Reshaping an antibody Fv against a bacterial monooxygenase family protein

Here is our target, an antibiotic biosynthesis monooxygenase family protein from Pseudomonadota, or possibly one domain of it: MREGAGITELAFLRVRDSHGPAFEAAFAGAAGLVKRAEGHLGHRLVRALDHADLYLLEVHWRDLAAHVEVFEASEAHAVLMETLEPFLVDEPHVIHVPAHPGMDLPRQQPRRGAA

And here is the Fv we start from: VH: QVQLVQSGAEVKKPGSSVKVSCKASGGYYRNFAVGWVRQAPGQGLEWVGSVNRVSGTTNYARKFQGRVTITADKSSNIAYMELTSLRFEDTAVYYCARLRKFAGPNPDEPTSYGMDVWGQGTTVTVSS VL: QSALTQPPSASGSPGQSVTISCTGTYNDIGDYDYISWYQQHAGKVPKLMIFEVSKRHSGVPDRFSGSKSGNTASLTVSGLQAEDEADYYCSSYDGIDNTFVFGGGTKLTVL

A model of the two together, with the target as the first chain:
Amino acid sequence: MREGAGITELAFLRVRDSHGPAFEAAFAGAAGLVKRAEGHLGHRLVRALDHADLYLLEVHWRDLAAHVEVFEASEAHAVLMETLEPFLVDEPHVIHVPAHPGMDLPRQQPRRGAA
Amino acid sequence: QVQLVQSGAEVKKPGSSVKVSCKASGGYYRNFAVGWVRQAPGQGLEWVGSVNRVSGTTNYARKFQGRVTITADKSSNIAYMELTSLRFEDTAVYYCARLRKFAGPNPDEPTSYGMDVWGQGTTVTVSS
Amino acid sequence: QSALTQPPSASGSPGQSVTISCTGTYNDIGDYDYISWYQQHAGKVPKLMIFEVSKRHSGVPDRFSGSKSGNTASLTVSGLQAEDEADYYCSSYDGIDNTFVFGGGTKLTVL
């Protein structure tokens, strides 16, 4: 495991039927709680392409302790969970993986038009 | 998934107090709101009160105002219900439950509530 | 007396439908959209069946349905089975006082 590479939290969130848009709005309003967490390096929330009402919240952390020992114990996490839980079927399923490659990844791709 | 495990049965004298604990274990998230419901022998369910650890809000049924204190310890995932000045009529099974919100699918729809995970219950017997 | 009135008992034969009513005693309470239903078998803990009047909780069979008309909520059990024999409680959330109220309970007997 390379030091300083960080880790990625993968949180699988099953949202109650027909609640996707409201859940997305609720997360957008609360995303600052994650963004301002100590050790936060980035995040994204995406909807699965092939499973209705399944979302992936991907959060990059400096290390595992920043997520599971500090953030999960924080008031910010409690507020985030209280905000999201009303939209969920049940609790998130969460795993953690190394943030960067121990795998065969594509070479850097040619630049595409400026964003 | 989350489980709620309550403290053991209690036998108490009239005028004394009881403190029932409710520990959340398992699951991903345990810092949820807790409701307390009691059931006297052969009787129906009766609301006692709740604590919301995130907001700090407590709510007590009018019948128990002044005699009940409901608290939560964030660091240990334990909630407590203390009932004082016990009477024979307080003999009951006391349940804790996860008090959960259910948001509506559209903006401006009201939020509903329910207790979807229950502890095993704690029998409190008030006897002289 | 409870603010939510339920019949003390109900019965039906296997395969039939049974409806249990839950009536508010005060129209100015006004917020029966928060009605939920709990099932309790003898000696067991309560189980959430229906929330928000008509929404089935995860894992509840679709033969359990809820509805509301005026200030009366109803739980209907269709295709009645022996295992449905239990006590059923309606409950409402009072948004003004942030409290719950339970009905007195209905003992459902399967004949």
């Amino acid at each position: 495991m390379r030091e300083g590479a960080g880790i990625t939290e993968l949180a699988f969130l099953r949202v109650r039927d027909s609640h996707g848009p409201a859940f997305e709005a609720a997360f957008a309003g609360a995303a600052g709680l994650v963004k301002r967490a100590e050790g936060h390096l980035g995040h994204r929330l995406v909807r699965a392409l092939d499973h209705a009402d399944l979302y992936l919240l991907e959060v990059h952390w400096r290390d595992l302790a920043a997520h599971v020992e500090v953030f999960e114990a924080s008031e910010a996490h409690a507020v985030l969970m209280e905000t999201l839980e009303p939209f969920l079927v049940d609790e998130p399923h969460v795993i953690h993986v190394p943030a960067h490659p121990g795998m065969d990844l594509p070479r850097q791709q040619p630049r595409r038009g400026a964003a | 998934q989350v489980q709620l495990v309550q403290s053991g049965a209690e036998v108490k004298k009239p005028g004394s107090s009881v403190k029932v604990s409710c520990k959340a274990s398992g699951g991903y998230y345990r810092n949820f709101a807790v409701g307390w419901v009691r059931q006297a022998p052969g009787q129906g369910l009766e609301w006692v009160g709740s604590v919301n650890r995130v907001s700090g809000t407590t709510n007590y049924a009018r019948k128990f105002q002044g005699r009940v204190t409901i608290t939560a310890d964030k660091s240990s995932n334990i909630a407590y219900m203390e009932l004082t000045s016990l009477r024979f009529e307080d003999t009951a099974v006391y349940y804790c439950a996860r008090l959960r919100k259910f948001a509506g699918p559209n903006p401006d729809e009201p939020t509903s509530y329910g207790m979807d995970v229950w502890g095993q219950g704690t029998t409190v017997t008030v006897s002289s | 007396q409870s603010a939510l009135t339920q019949p003390p008992s109900a019965s039906g034969s296997p395969g039939q439908s049974v409806t249990i009513s839950c009536t508010g005693t005060y129209n100015d309470i006004g917020d029966y959209d928060y009605i939920s239903w709990y099932q309790q078998h003898a000696g067991k803990v309560p189980k959430l069946m229906i929330f928000e009047v008509s929404k089935r909780h995860s894992g509840v069979p679709d033969r359990f349905s809820g509805s509301k008309s005026g200030n009366t909520a109803s739980l209907t059990v269709s295709g009645l089975q022996a295992e449905d024999e239990a006590d059923y409680y309606c409950s409402s959330y009072d948004g003004i006082d942030n409290t719950f109220v339970f009905g007195g309970g209905t003992k459902l007997t399967v004949l």

Every structure and outcome you will meet is a computed prediction, and none has been measured at the bench. H: and L: mark the binder's heavy and light chains, each numbered sequentially, and residues without a prefix belong to the target.

The site covers a helical stretch from Glu72 to Phe87, the acidic loop that follows it, and a patch around Arg16 and His19. In CDR-H1, H:Tyr28 hydrogen-bonds to Glu72 and His77 and rests against Met81, Pro92 and Val94, with H:Tyr29 on the helix nearby. CDR-H2 meets Ala78, Val79 and Glu82, while CDR-H3 runs from Glu85 across to His19. We compare each mutant with the parent, meaning the best design so far, and every substitution is new relative to that parent.

1. If the binder takes H:Arg100 to Trp and L:Ser58 to Thr, its complex with the target is predicted to form far less readily. The arginine hydrogen-bonds to the backbone of Glu85, Leu88 and Val89, whereas the serine only grazes Val89. The mutant cannot be placed reliably, so we have no new contacts to read. Plausibly a rigid indole cannot replace arginine's fan of hydrogen-bond donors, though both changes could contribute.

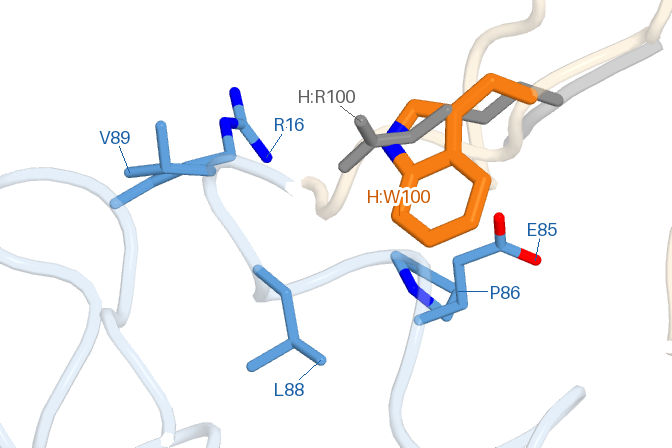
H:Arg100 to Trp is overlaid on the parent's pose near Glu85, Leu88 and Val89, with the old side chain gray, the new one orange and target residues blue. Here and below, any dashes link polar atoms that lie close in one sampled model; a bond that most other predictions lack is treated as absent in the text.

2. Once we adopt H:Tyr29 to Ile and H:Phe102 to Met, the binder is expected to hold the target much more loosely. The tyrosine lies against His77, Ala78 and Met81, and the phenylalanine against Arg16. Both rings are now gone, and the pose becomes uncertain. Flat aromatic faces may matter here, particularly beside an arginine's positive charge.

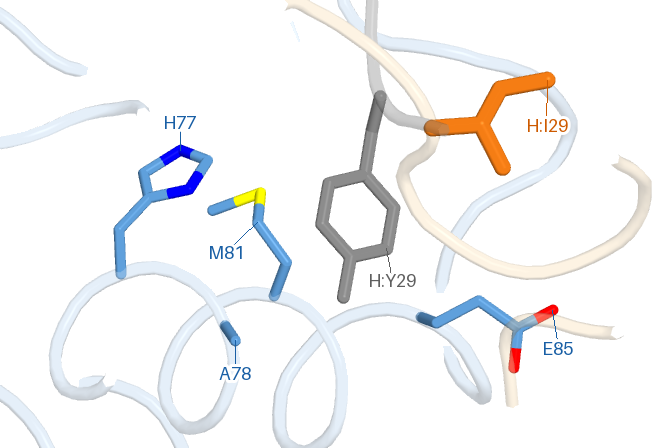
H:Tyr29 to Ile is shown with His77, Ala78, Met81 and Glu85.

3. Here's the takeaway for H:Arg98 to Lys with H:Pro105 to Leu: predicted binding deteriorates sharply. In the parent, H:Arg98 just brushes Glu85 and Asp90, and H:Pro105 leans on His19. No dependable pose emerges, and those modest contacts hardly explain so large a drop. Proline restricts the backbone, so its removal might loosen CDR-H3.

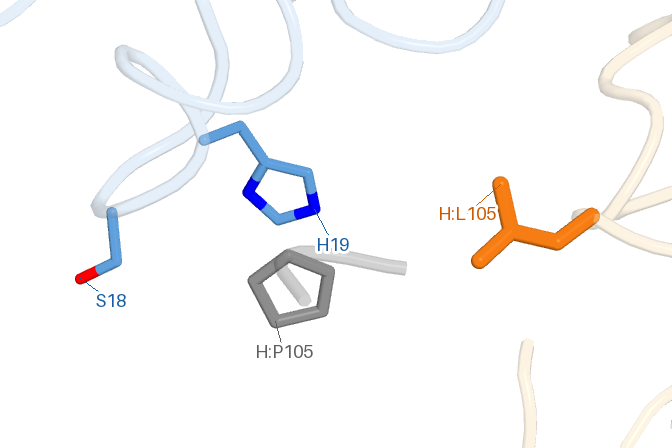
H:Pro105 to Leu is overlaid on the parent's pose beside Ser18 and His19.

4. Now consider H:Val54 to Ile with H:Ala103 to Ser, which greatly weakens computed affinity. The valine sits against Ala78, Val79 and Glu82. The alanine nestles against Pro86 and Phe87 while its backbone hydrogen-bonds to Arg16, His19 and Pro86. Each substitution adds very little bulk, yet the mutant's placement is unclear. Perhaps one or both spots have no room to spare.

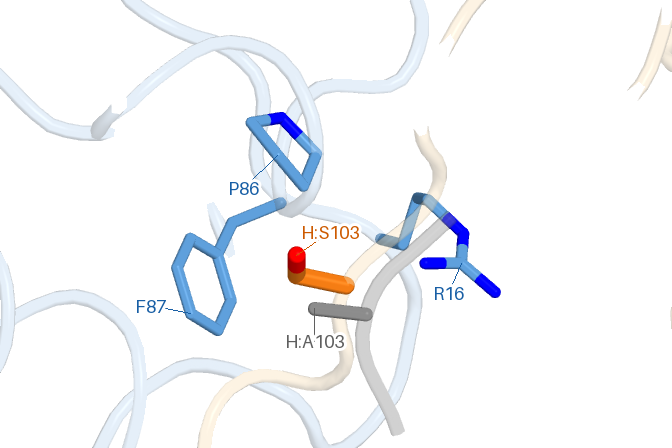
H:Ala103 to Ser is overlaid on the parent's pose among Arg16, Pro86 and Phe87.

5. If we engineer in H:Tyr28 to Trp and H:Tyr29 to Arg, the target is predicted to find this a looser partner. Together the tyrosines cover His77, Met81 and their largely nonpolar neighbours. We cannot say with confidence where the replacements go. A larger ring may fit poorly, or a charge may be unwelcome beside Met81.

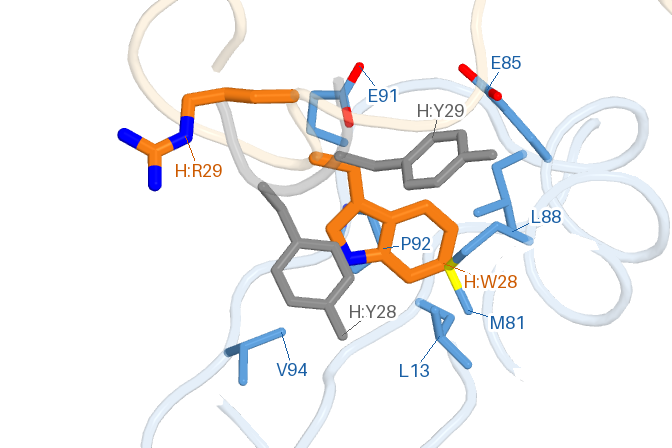
H:Tyr28 to Trp and H:Tyr29 to Arg are shown around Met81, Glu85, Leu88, Glu91, Pro92 and Val94.

6. In this binder, H:Arg100 to Lys with H:Pro105 to Ile reduces modelled binding. The lysine still reaches the backbone of Glu85 and Leu88, but loses the bond to Val89 and the packing against Glu85. The isoleucine touches His19, as proline does. This suggests that charge alone cannot stand in for arginine's broad tip, although losing the proline may also cost something.

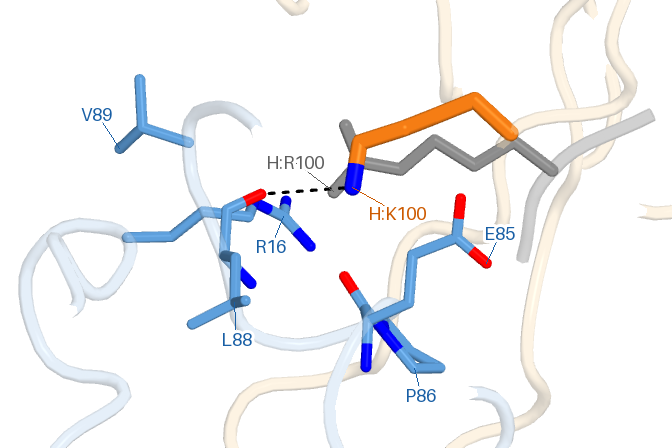
H:Arg100 to Lys is shown with Glu85, Pro86, Leu88 and Val89.

7. If the binder takes H:Tyr28 to Glu and H:Ala103 to Thr, the complex is expected to form much less readily. With no trustworthy pose, we reason from the parent. Glutamate removes the ring from Met81, Pro92 and Val94 and brings negative charge near Glu72 and Glu91. Threonine adds a polar branch against Pro86 and Phe87. Either could be responsible.

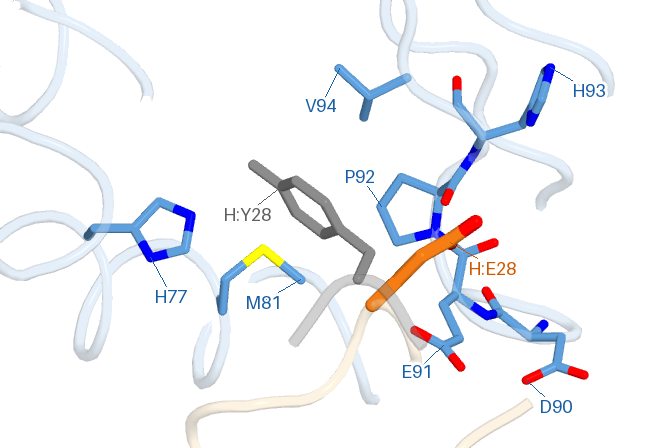
H:Tyr28 to Glu is overlaid on the parent's pose near His77, Met81, Glu91, Pro92 and Val94.

8. Once we adopt H:Gly27 to Tyr and H:Arg98 to His, the binder is predicted to hold the target more loosely. The glycine only skims Glu91, the arginine's contacts are equally faint, and the mutant's pose is unresolved, so contacts tell us little. CDR-H1 may need glycine's flexibility, or the mostly neutral histidine may suit these acidic surroundings less well.

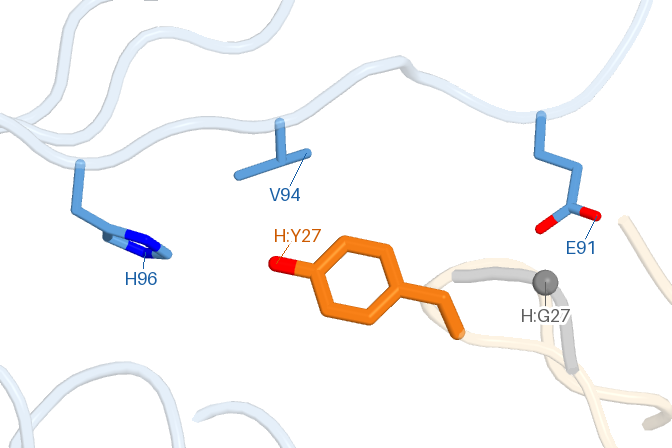
H:Gly27 to Tyr is overlaid on the parent's pose near Glu91, Val94 and His96.

9. The takeaway for H:Val54 to Ile with H:Arg100 to Glu is that computed binding deteriorates badly. We get no reliable structure, but glutamate cannot donate arginine's hydrogen bonds to the target backbone, and it would probably repel Glu85. The isoleucine, bulkier than valine against Ala78 and Val79, again comes with another change, so its own effect remains unknown.

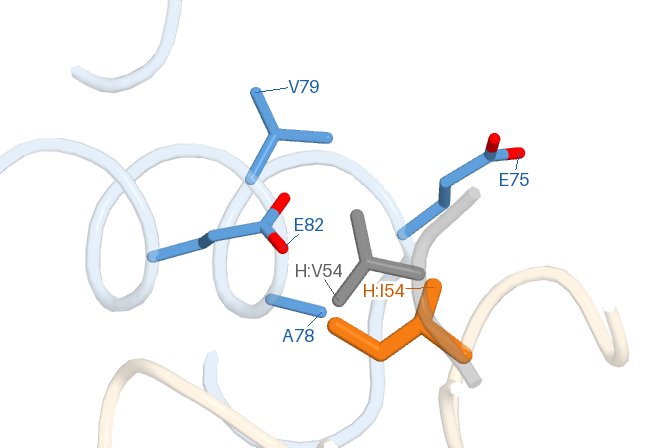
H:Val54 to Ile is overlaid on the parent's pose beside Glu75, Ala78, Val79 and Glu82.

10. Now consider H:Tyr29 to Phe with H:Phe32 to Leu, which improves predicted affinity. The ring at H:29 leaves His77 and Ala78, keeps Met81, and settles among Glu85, Leu88, Asp90, Glu91 and Pro92, with its backbone bonding to Glu91. H:Leu32 meets Met81, Glu82 and Glu85, where phenylalanine has no lasting contact.

Elsewhere, H:Arg98 gains a salt bridge to Glu91, H:Arg100 gains one to Glu85, and the H:Lys101 backbone bonds to Glu85. Hydrogen bonds from the H:Val2 backbone to Glu91 and from H:Tyr28 to His77 are lost. Shedding the hydroxyl may let the ring bury itself while the smaller leucine makes room, but the credit belongs to the pair. This mutant becomes the parent.

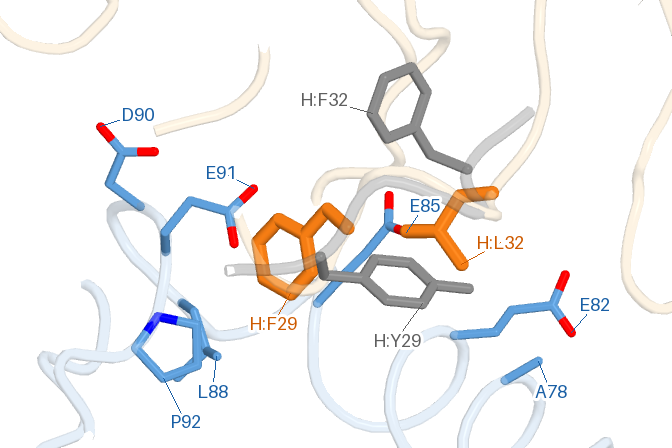
H:Tyr29 to Phe and H:Phe32 to Leu are shown with Glu82, Glu85, Leu88, Asp90, Glu91 and Pro92.

11. If we engineer in H:Tyr28 to Phe and H:Arg100 to Lys, the target is expected to find this a looser partner. Phenylalanine preserves the tyrosine's contacts with Glu72, Met81, Glu91, Pro92 and Val94. Lysine gives up both the Val89 backbone bond and the Glu85 salt bridge, and a bridge between H:Lys74 and Glu75 also disappears. As in mutant 6, the lysine is a reasonable suspect, though it is not tested alone.

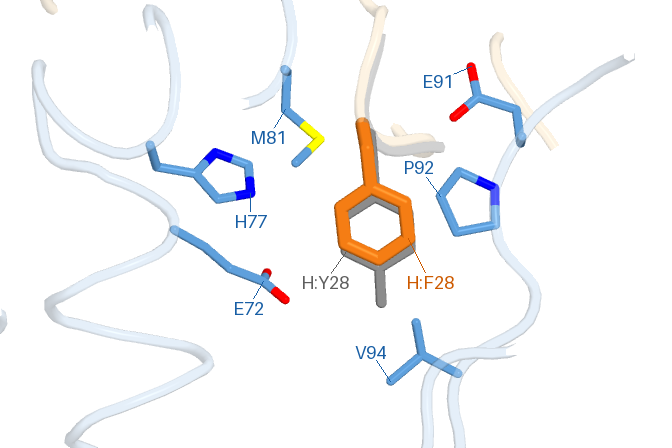
H:Tyr28 to Phe is shown with Glu72, His77, Met81, Glu91, Pro92 and Val94.

12. In this binder, H:Phe29 to Tyr with H:Phe102 to Leu strongly reduces modelled binding. The complex no longer takes a well-defined arrangement. The restored hydroxyl may be hard to accommodate where the ring now sits, among Met81, Leu88 and Pro92. Leucine also takes the aromatic face away from Arg16, as methionine does in mutant 2.

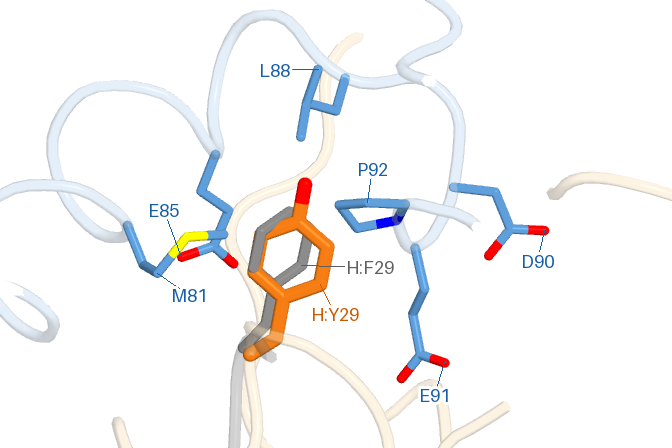
H:Phe29 to Tyr is shown with Met81, Glu85, Leu88, Asp90, Glu91 and Pro92.

13. If the binder takes H:Pro105 to Tyr and L:Phe51 to Trp, the complex is predicted to form less readily. In the current parent, the proline only brushes Ser18 and His19, and tyrosine makes fuller contact with both. Tryptophan lies against Arg16, just as the framework phenylalanine does. The contacts therefore don't explain the loss, though proline's rigidity may again be missed.

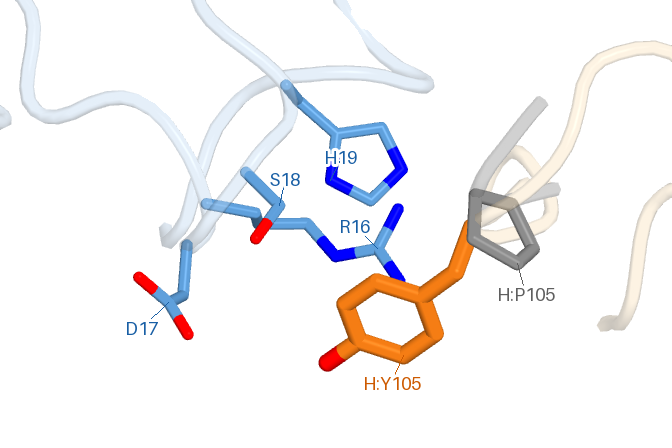
H:Pro105 to Tyr is shown beside Arg16, Asp17, Ser18 and His19.

14. Once we adopt H:Ser55 to Arg and H:Lys101 to Arg, the binder is predicted to hold the target more tightly. In CDR-H2, the serine has no persistent contact, whereas arginine reaches Glu82 to make a salt bridge. H:Arg101 keeps lysine's bridge to Glu82, backbone bond to Glu85 and contact with Pro86. It adds a bridge to Glu85 and a hydrogen bond to the Glu82 backbone, while H:Tyr28 slips away from Glu72. Arginine's reach and spread of donors seem well matched to this acidic helix face. We carry both substitutions forward.

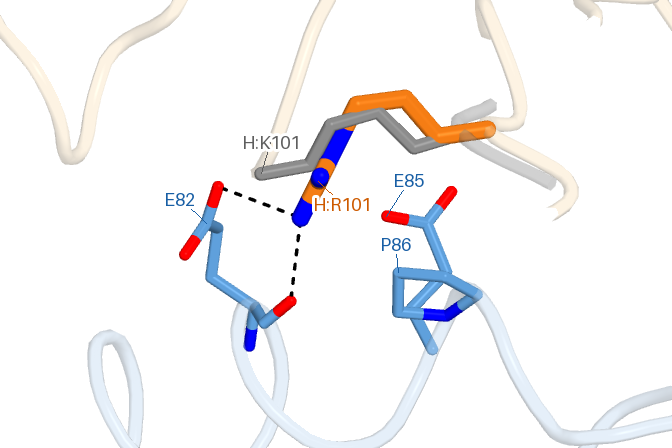
H:Lys101 to Arg is shown with Glu82, Glu85 and Pro86.

That makes mutant 14 our best design, combining H:Tyr29 to Phe, H:Phe32 to Leu, H:Ser55 to Arg and H:Lys101 to Arg. It is predicted to bind far better than the starting Fv, with moderate confidence in the modelled interface.

Here is its sequence: VH: QVQLVQSGAEVKKPGSSVKVSCKASGGYFRNLAVGWVRQAPGQGLEWVGSVNRVRGTTNYARKFQGRVTITADKSSNIAYMELTSLRFEDTAVYYCARLRRFAGPNPDEPTSYGMDVWGQGTTVTVSS VL: QSALTQPPSASGSPGQSVTISCTGTYNDIGDYDYISWYQQHAGKVPKLMIFEVSKRHSGVPDRFSGSKSGNTASLTVSGLQAEDEADYYCSSYDGIDNTFVFGGGTKLTVL

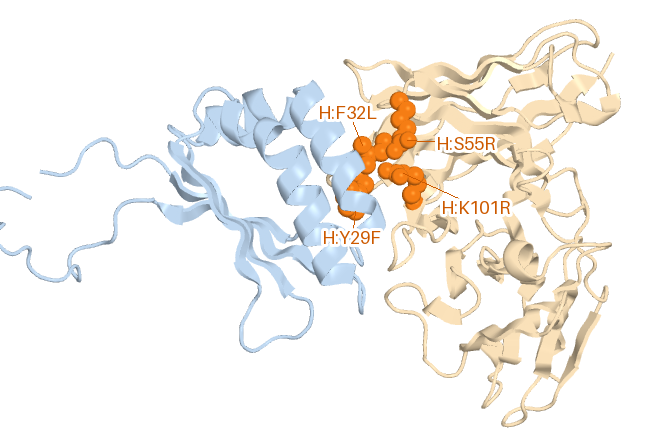
The whole final complex shows the target in pale blue, the binder in pale orange and the side chains that differ from the start as orange spheres.

So what does this target want? Remember that our substitutions all come in pairs, so single-position preferences are inferences. The predictions favor nonpolar cover around Met81, Leu88, Pro92 and Val94, supplied by rings at H:Tyr28 and H:Phe29 and the smaller H:Leu32. They favor arginines facing the acidic residues: H:Arg55 and H:Arg101 at Glu82, H:Arg100 and H:Arg101 at Glu85, and H:Arg98 at Asp90 and Glu91. H:Arg100 also grips the target's backbone. Around Arg16, they favor keeping the rings of H:Phe102 and L:Phe51, with L:Glu52 providing a salt bridge.

The predictions argue against enlarging H:Val54 or H:Ala103, replacing H:Pro105, or trading H:Arg100 even for lysine. They also discourage bringing negative charge to the acidic face, where H:Asp116 already sits close to Asp90.